# Swapping side chains on a nanobody against an actinomycete monooxygenase

The target, an antibiotic biosynthesis monooxygenase family protein from Actinomycetes: MGVDVYTVIANYRAAPGRGEDVAVALKPHIRATRDEPGCVGFTVNRSIEDPDVFALYEEYLDKAAFKSHVDSAHYQKYVIGEVRPLLRERSVSFYRTVEP

The starting nanobody: QVQLVESGGGLVQPGGSLRLSCAASGIDFSINDGGWYRQAPGKQRELVARSTDSGVAFYADSVKGRFTISRDNDKSTVYLQMNSLKPEDTAVYYCNIGNPYDTWRYDPGSWGQGTQVTVSS

The two are predicted to dock like this:
Amino acid sequence: MGVDVYTVIANYRAAPGRGEDVAVALKPHIRATRDEPGCVGFTVNRSIEDPDVFALYEEYLDKAAFKSHVDSAHYQKYVIGEVRPLLRERSVSFYRTVEP
Amino acid sequence: QVQLVESGGGLVQPGGSLRLSCAASGIDFSINDGGWYRQAPGKQRELVARSTDSGVAFYADSVKGRFTISRDNDKSTVYLQMNSLKPEDTAVYYCNIGNPYDTWRYDPGSWGQGTQVTVSS
Repeated sequence: MGVDVYTVIANYRAAPGRGEDVAVALKPHIRATRDEPGCVGFTVNRSIEDPDVFALYEEYLDKAAFKSHVDSAHYQKYVIGEVRPLLRERSVSFYRTVEP
Repeated sequence: QVQLVESGGGLVQPGGSLRLSCAASGIDFSINDGGWYRQAPGKQRELVARSTDSGVAFYADSVKGRFTISRDNDKSTVYLQMNSLKPEDTAVYYCNIGNPYDTWRYDPGSWGQGTQVTVSS
């Protein structure tokens, strides 16, 4: 029996040559996100073909759990403070699991 | 279209105070986070303070206890009260307003002209 999750798929494109800075900033964020009581899964993937591109696959218990994630100290510090100034593009979209 | 206008900067002695304002238009301020970044010459832009749409405030370690962020949703304005200013606070201060649920392509140029803060004896 699966739990319906609030799935977030995000894609980042860093400024040219800044992918490593993004990867470094994201590491403590990954650890902190996985420790959130509302986080079901959080995986950050770096493109094999373009080291400045990242795909994030995120699962939360519900939309409120995602809200808590974006309000967290670690999101503000690492995502807003360190990563966002390095990005040229960001997409985010939201899903429900078809077959949990 | 969103417009952000920063104001309130100036020249001040160490230990002094300034209050920065960021007036926003073209956006529903009540559902957005607001914040301040700063950039000194030759340095990367760094986050100073941020107020989430739910009212939670976050500060860089270098300014905790000295700076206070606040917002007035009726005026679509975010404020930064800066007390006990130090020479290392000298920078151009930029307002940024954002929504974690938004997709964007290209750094949107939502970094306005900024407001200069100079702390000098």

Residues are numbered sequentially along each chain, without an antibody numbering scheme. All structures and outcomes were computed by comparing predicted interfaces, and none was measured.

The site had a helical part, spanning target K63 to P85, and a strand containing target R88 to V92. At the start, the nanobody's CDR2 and framework lay against the helical part, while CDR3 ran along the strand and reached toward target F66 and F94. Each trial altered the working design, meaning the best one so far.

## 1. D53→A/D102→E

In this variant, the predicted bond with the target was stronger than in the starting design. In CDR2, D53 had formed a salt bridge with target K67 but also sat near the like-charged target D71. Alanine made no steady contact. In CDR3, E102 kept the backbone hydrogen bond to target R90. Elsewhere, binder V56 replaced T52 in packing against target D71, and binder D33 no longer lay close to that acid. Reduced repulsion may have helped, though neither swap can be credited alone. Both were carried forward.

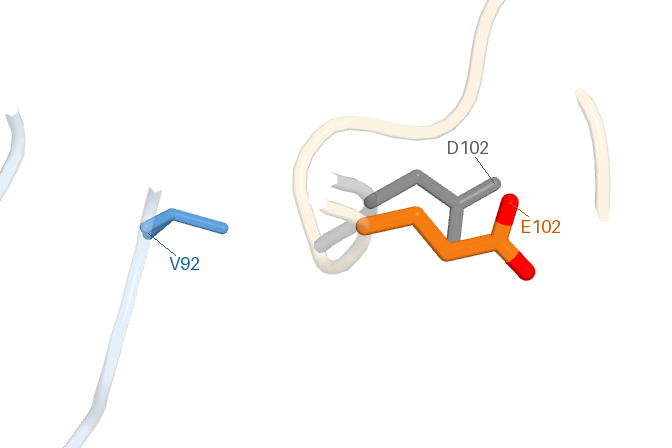
D102→E near target V92, with the old side chain gray, the new one orange and target residues blue. The close-ups each come from a single predicted structure, whose polar contacts are dashed; only those that persist from model to model count as bonds in the text.

## 2. Y106→F

The predicted interaction with the target suffered. Y106, in CDR3, had shared a backbone-to-backbone hydrogen bond with target R88, and the variant could not be placed confidently. Phenylalanine lacks only the hydroxyl, so that group may matter, although the backbone bond does not explain why. Tyrosine stayed.

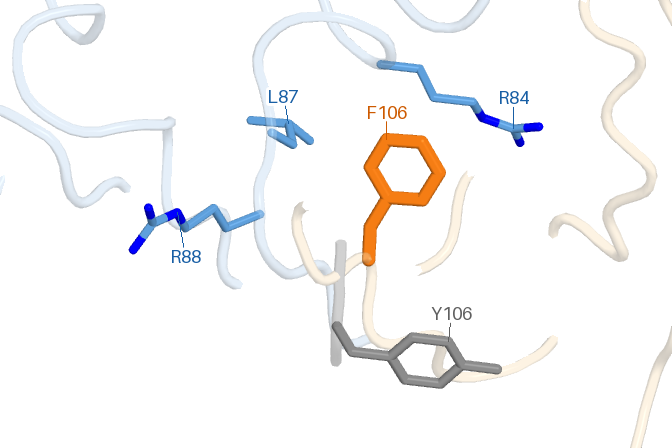
Y106→F with target R84, L87 and R88.

## 3. F58→A/Y106→D

Grafting this pair onto the working design greatly loosened its predicted grip. F58, in CDR2, had rested against target A73, Q76 and K77, while Y106 paired with target R88. No reliable pose emerged. Losing two aromatic rings plausibly cost packing, but the blame cannot be divided. Both swaps were dropped.

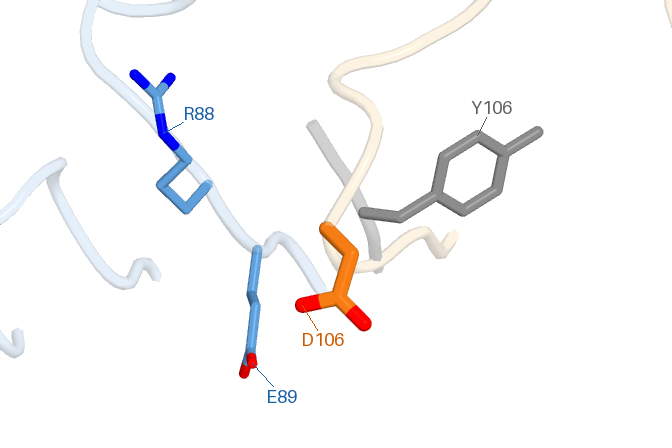
Y106→D with target R88 and E89.

## 4. S54→W

This variant was predicted to be a much weaker binder. The CDR2 serine had hydrogen-bonded to target K67 and D71. With tryptophan, the pose was uncertain. A bulky ring probably fits poorly where a small hydroxyl served two charged neighbours, and serine was retained.

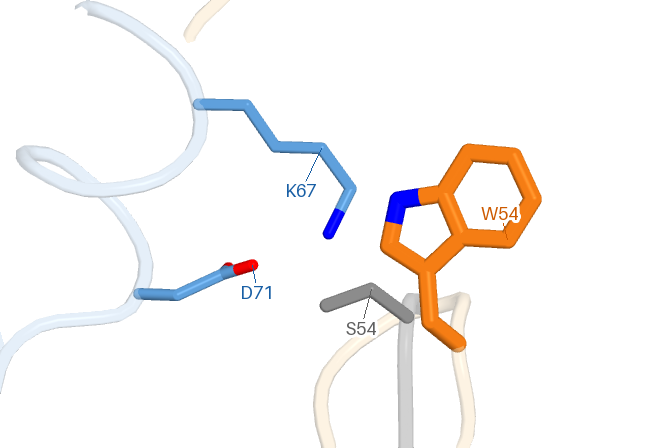
S54→W with target K67 and D71.

## 5. N99→D

The modelled grip loosened sharply. N99, in CDR3, had only grazed target R90, and the variant had no dependable placement. An acid near an arginine might look attractive, and so faint a contact does not explain the loss. The swap was discarded.

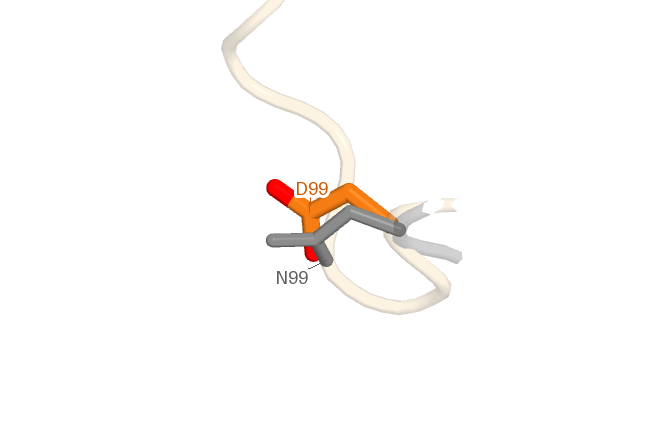
N99→D, with no target residue close enough to draw.

## 6. P108→A

The predicted bond was about as strong as in the working design. Neither proline nor alanine made steady target contact at this CDR3 position, consistent with the unchanged outcome. Proline stayed.

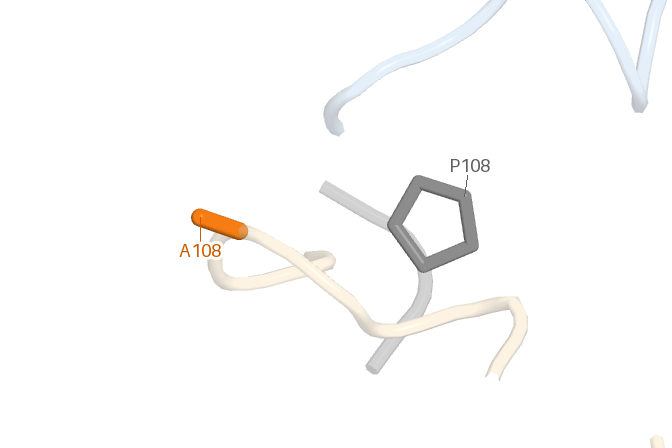
P108→A, with the old binder laid onto the new pose and no target residue near enough to draw.

## 7. Y101→N

The computed interaction suffered. The CDR3 tyrosine had packed against target K63, F66 and F94, whereas the asparagine variant could not be positioned with confidence. A short polar side chain is probably a poor substitute for a ring beside two phenylalanines. The swap was dropped.

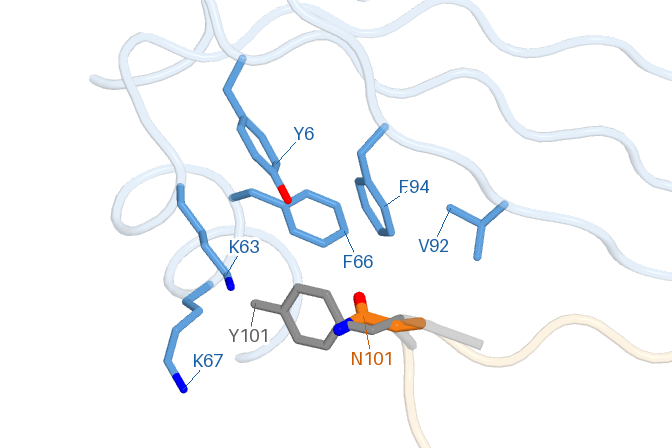
Y101→N among target Y6, K63, F66, K67, V92 and F94.

## 8. R105→D

Adding this swap to the working design greatly loosened its predicted grip, and left the pose uncertain. R105, in CDR3, had only brushed target R88 and E89 in the working design, though it formed a salt bridge with E89 at the start. Reversing its charge may have introduced repulsion from that glutamate. Arginine stayed.

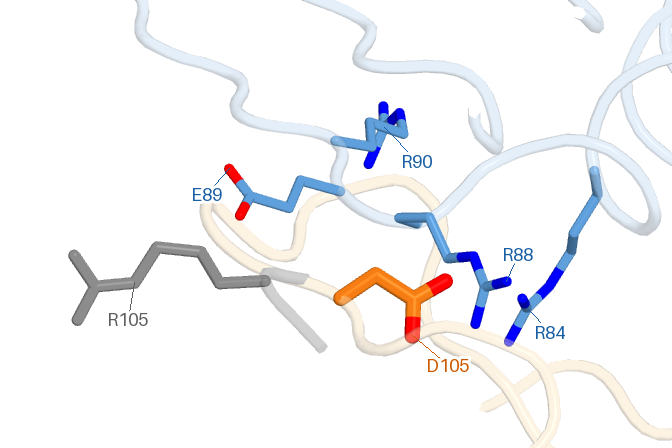
R105→D, laid onto the earlier design's pose, with target R84, R88, E89 and R90.

## 9. N96→L/P108→H

This CDR3 pair was predicted to make a weaker binder, with no trustworthy pose. N96 had hydrogen-bonded to target R84, which a leucine side chain cannot do, while P108 had no steady contact. The earlier tolerance of alanine at 108 casts suspicion on N96→L, but histidine was never tested alone. Neither was kept.

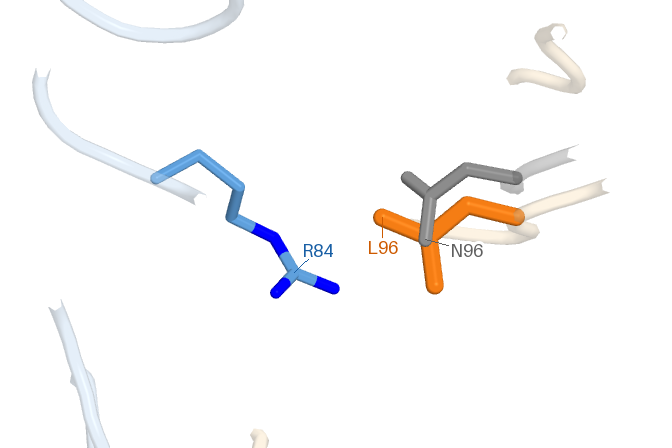
N96→L with target R84.

## 10. W104→E

The predicted grip tightened greatly. The CDR3 tryptophan had lain against target R84, L87, E89 and R90. Glutamate gave up that packing but preserved the backbone pairing with R90. Meanwhile, binder Y106 gained packing on target R84, L87 and E89, and framework Y37 lost packing on target I80 and P85. Removing the large ring apparently let Y106 settle into its place, and a negative charge may also suit the nearby arginines. E104 joined the working design.

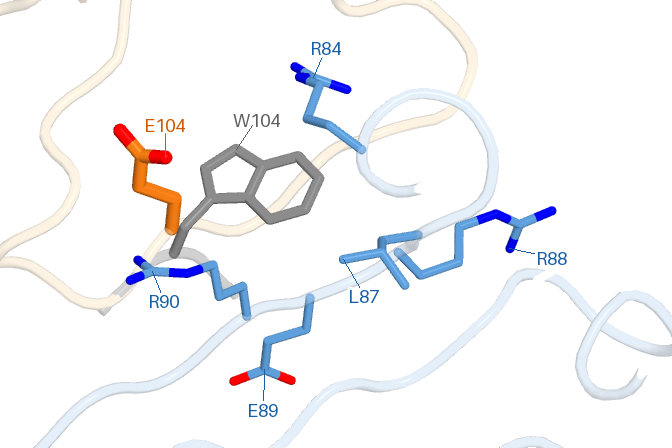
W104→E with target R84, L87, R88, E89 and R90.

## 11. Y106→I/G109→D

In this variant, the computed bond was weaker than in the working design. Y106 had spread across target R84 and L87 through R90. Isoleucine kept the backbone bond to R88 but packed only on L87 and R88. Position 109, also in CDR3, made no steady contact before or after. Binder E104 gained salt bridges with target R84 and R90, yet these evidently did not compensate. The lost ring is a likely cause, though it was not isolated, and both swaps were dropped.

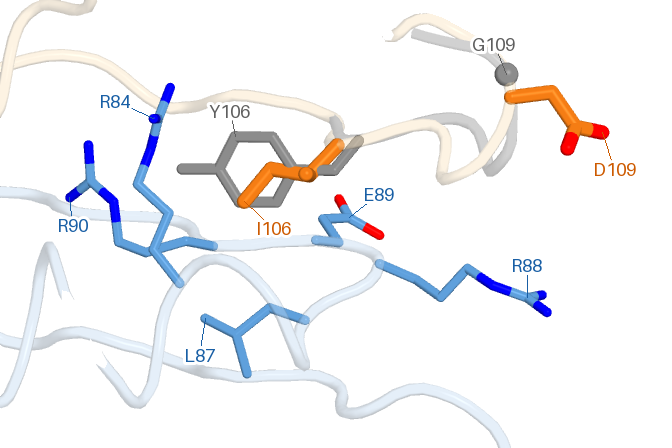
Y106→I/G109→D with target R84, L87, R88, E89 and R90.

## 12. Y101→F

The predicted interaction benefited. Tyrosine had by now been packing on target F66, V70 and F94. Phenylalanine kept F66 and F94, and exchanged V70 for K63 and K67. Without a hydroxyl to accommodate, the ring may sit more comfortably between the aromatic residues and the lysines' hydrocarbon stems. F101 was carried forward.

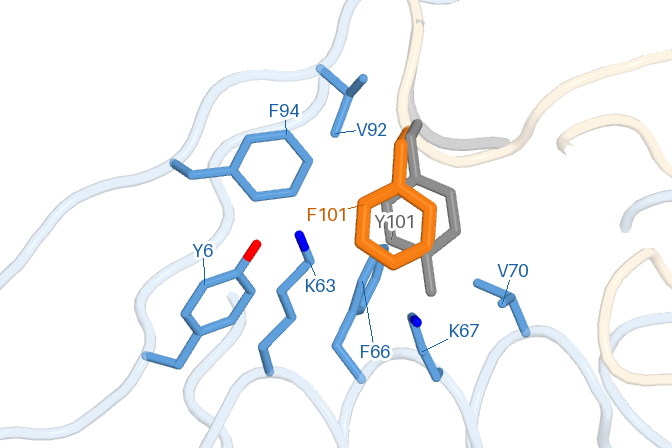
Y101→F among target Y6, K63, F66, K67, V70, V92 and F94.

## 13. E104→G

Introducing glycine greatly loosened the modelled grip. The backbone pairing with target R90 survived, but binder F58 lost its packing on target K77, and Y106 on target E89. Simply clearing space at 104 was therefore not enough. Glutamate may contribute charge or hold the loop steadier than flexible glycine, and it stayed.

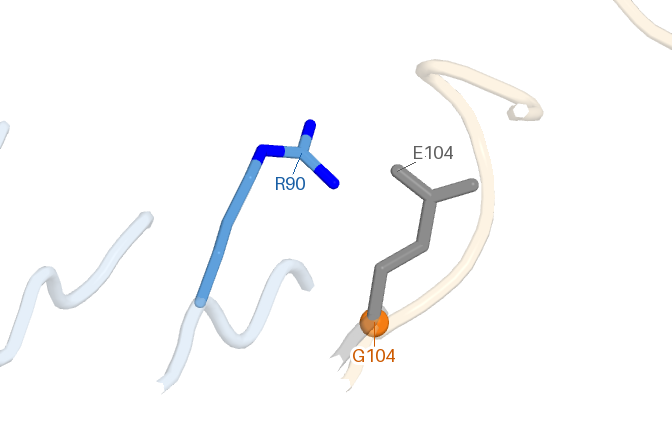
E104→G with target R90.

## 14. E102→W

This variant was predicted to be a far weaker binder. Both residues made the same backbone hydrogen bond to target R90, so the contacts do not explain the drop. Added bulk and lost charge are both possible causes. Glutamate was retained.

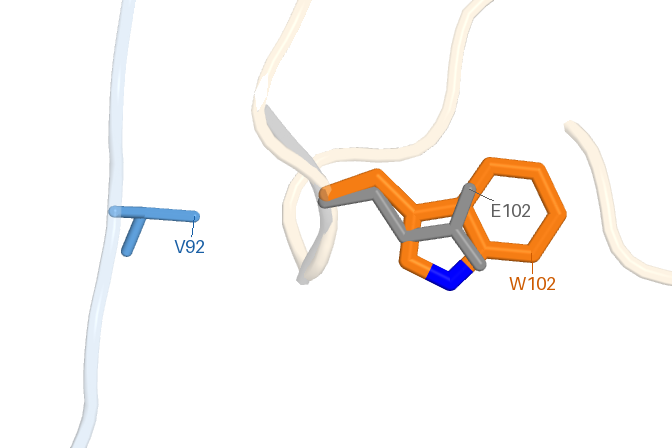
E102→W near target V92.

## 15. A53→S

The predicted grip tightened. Alanine had made no steady contact, whereas serine hydrogen-bonded to target K67. It thus engaged the original aspartate's partner, presumably without that acid's repulsion from target D71. S53 entered the working design.

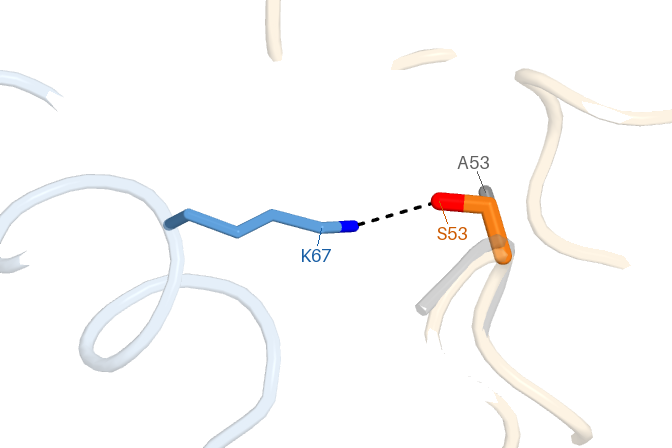
A53→S with target K67.

## 16. F101→Y

With this reversal, the predicted bond was much weaker than in the working design. F101 had packed on target K63, F66, K67 and F94, and restoring the hydroxyl left no convincing pose. The direction agreed with trial 12, but the size is unexplained, since earlier designs had accommodated tyrosine. Phenylalanine stayed.

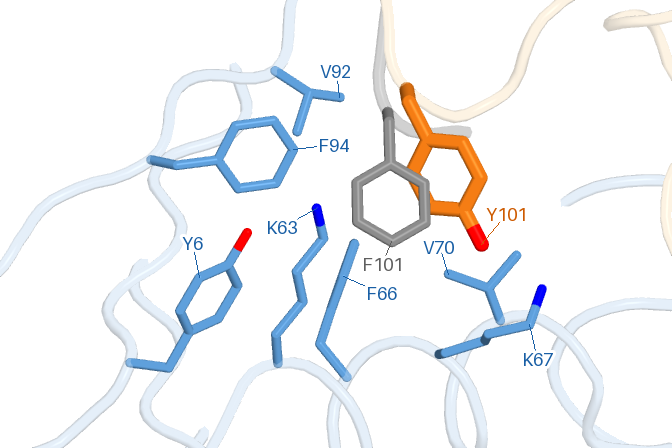
F101→Y among target Y6, K63, F66, K67, V70, V92 and F94.

## The best design

The best design came from trial 15. It differed from the start by D53→S/Y101→F/D102→E/W104→E, had a confidently modelled interface, and was predicted to bind far more strongly.

Its sequence: QVQLVESGGGLVQPGGSLRLSCAASGIDFSINDGGWYRQAPGKQRELVARSTSSGVAFYADSVKGRFTISRDNDKSTVYLQMNSLKPEDTAVYYCNIGNPFETERYDPGSWGQGTQVTVSS

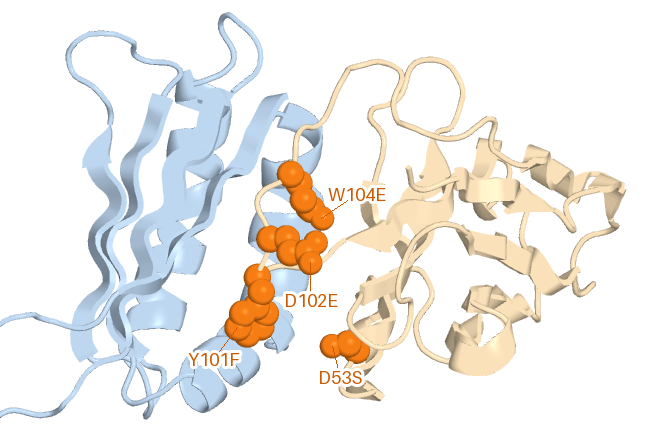
The final complex, with the target pale blue, the binder pale orange and the changed side chains as orange spheres.

## What this target wants

Along the target's strand, the predictions favor a CDR3 that pairs its backbone with R88 and R90. They also favor particular side chains there: glutamate at binder 104, tyrosine at 106 to cover target R84 and L87 through R90, and arginine at 105 opposite target E89. Beside target F66 and F94, they favor a plain phenylalanine ring at binder 101.

On the helical part, they favor small, neutral hydrogen-bonding residues at binder 53 and 54, facing target K67 and D71. Binder F58, together with the untested Y37, L47 and R50, supplied contacts from target A73 to G81.

The predictions argue against tryptophan at binder 54, 102 or 104, aspartate at 99 or 105, glycine at 104, and tyrosine or asparagine at 101. Every variant that replaced Y106 also fared worse, so they favor leaving that residue intact.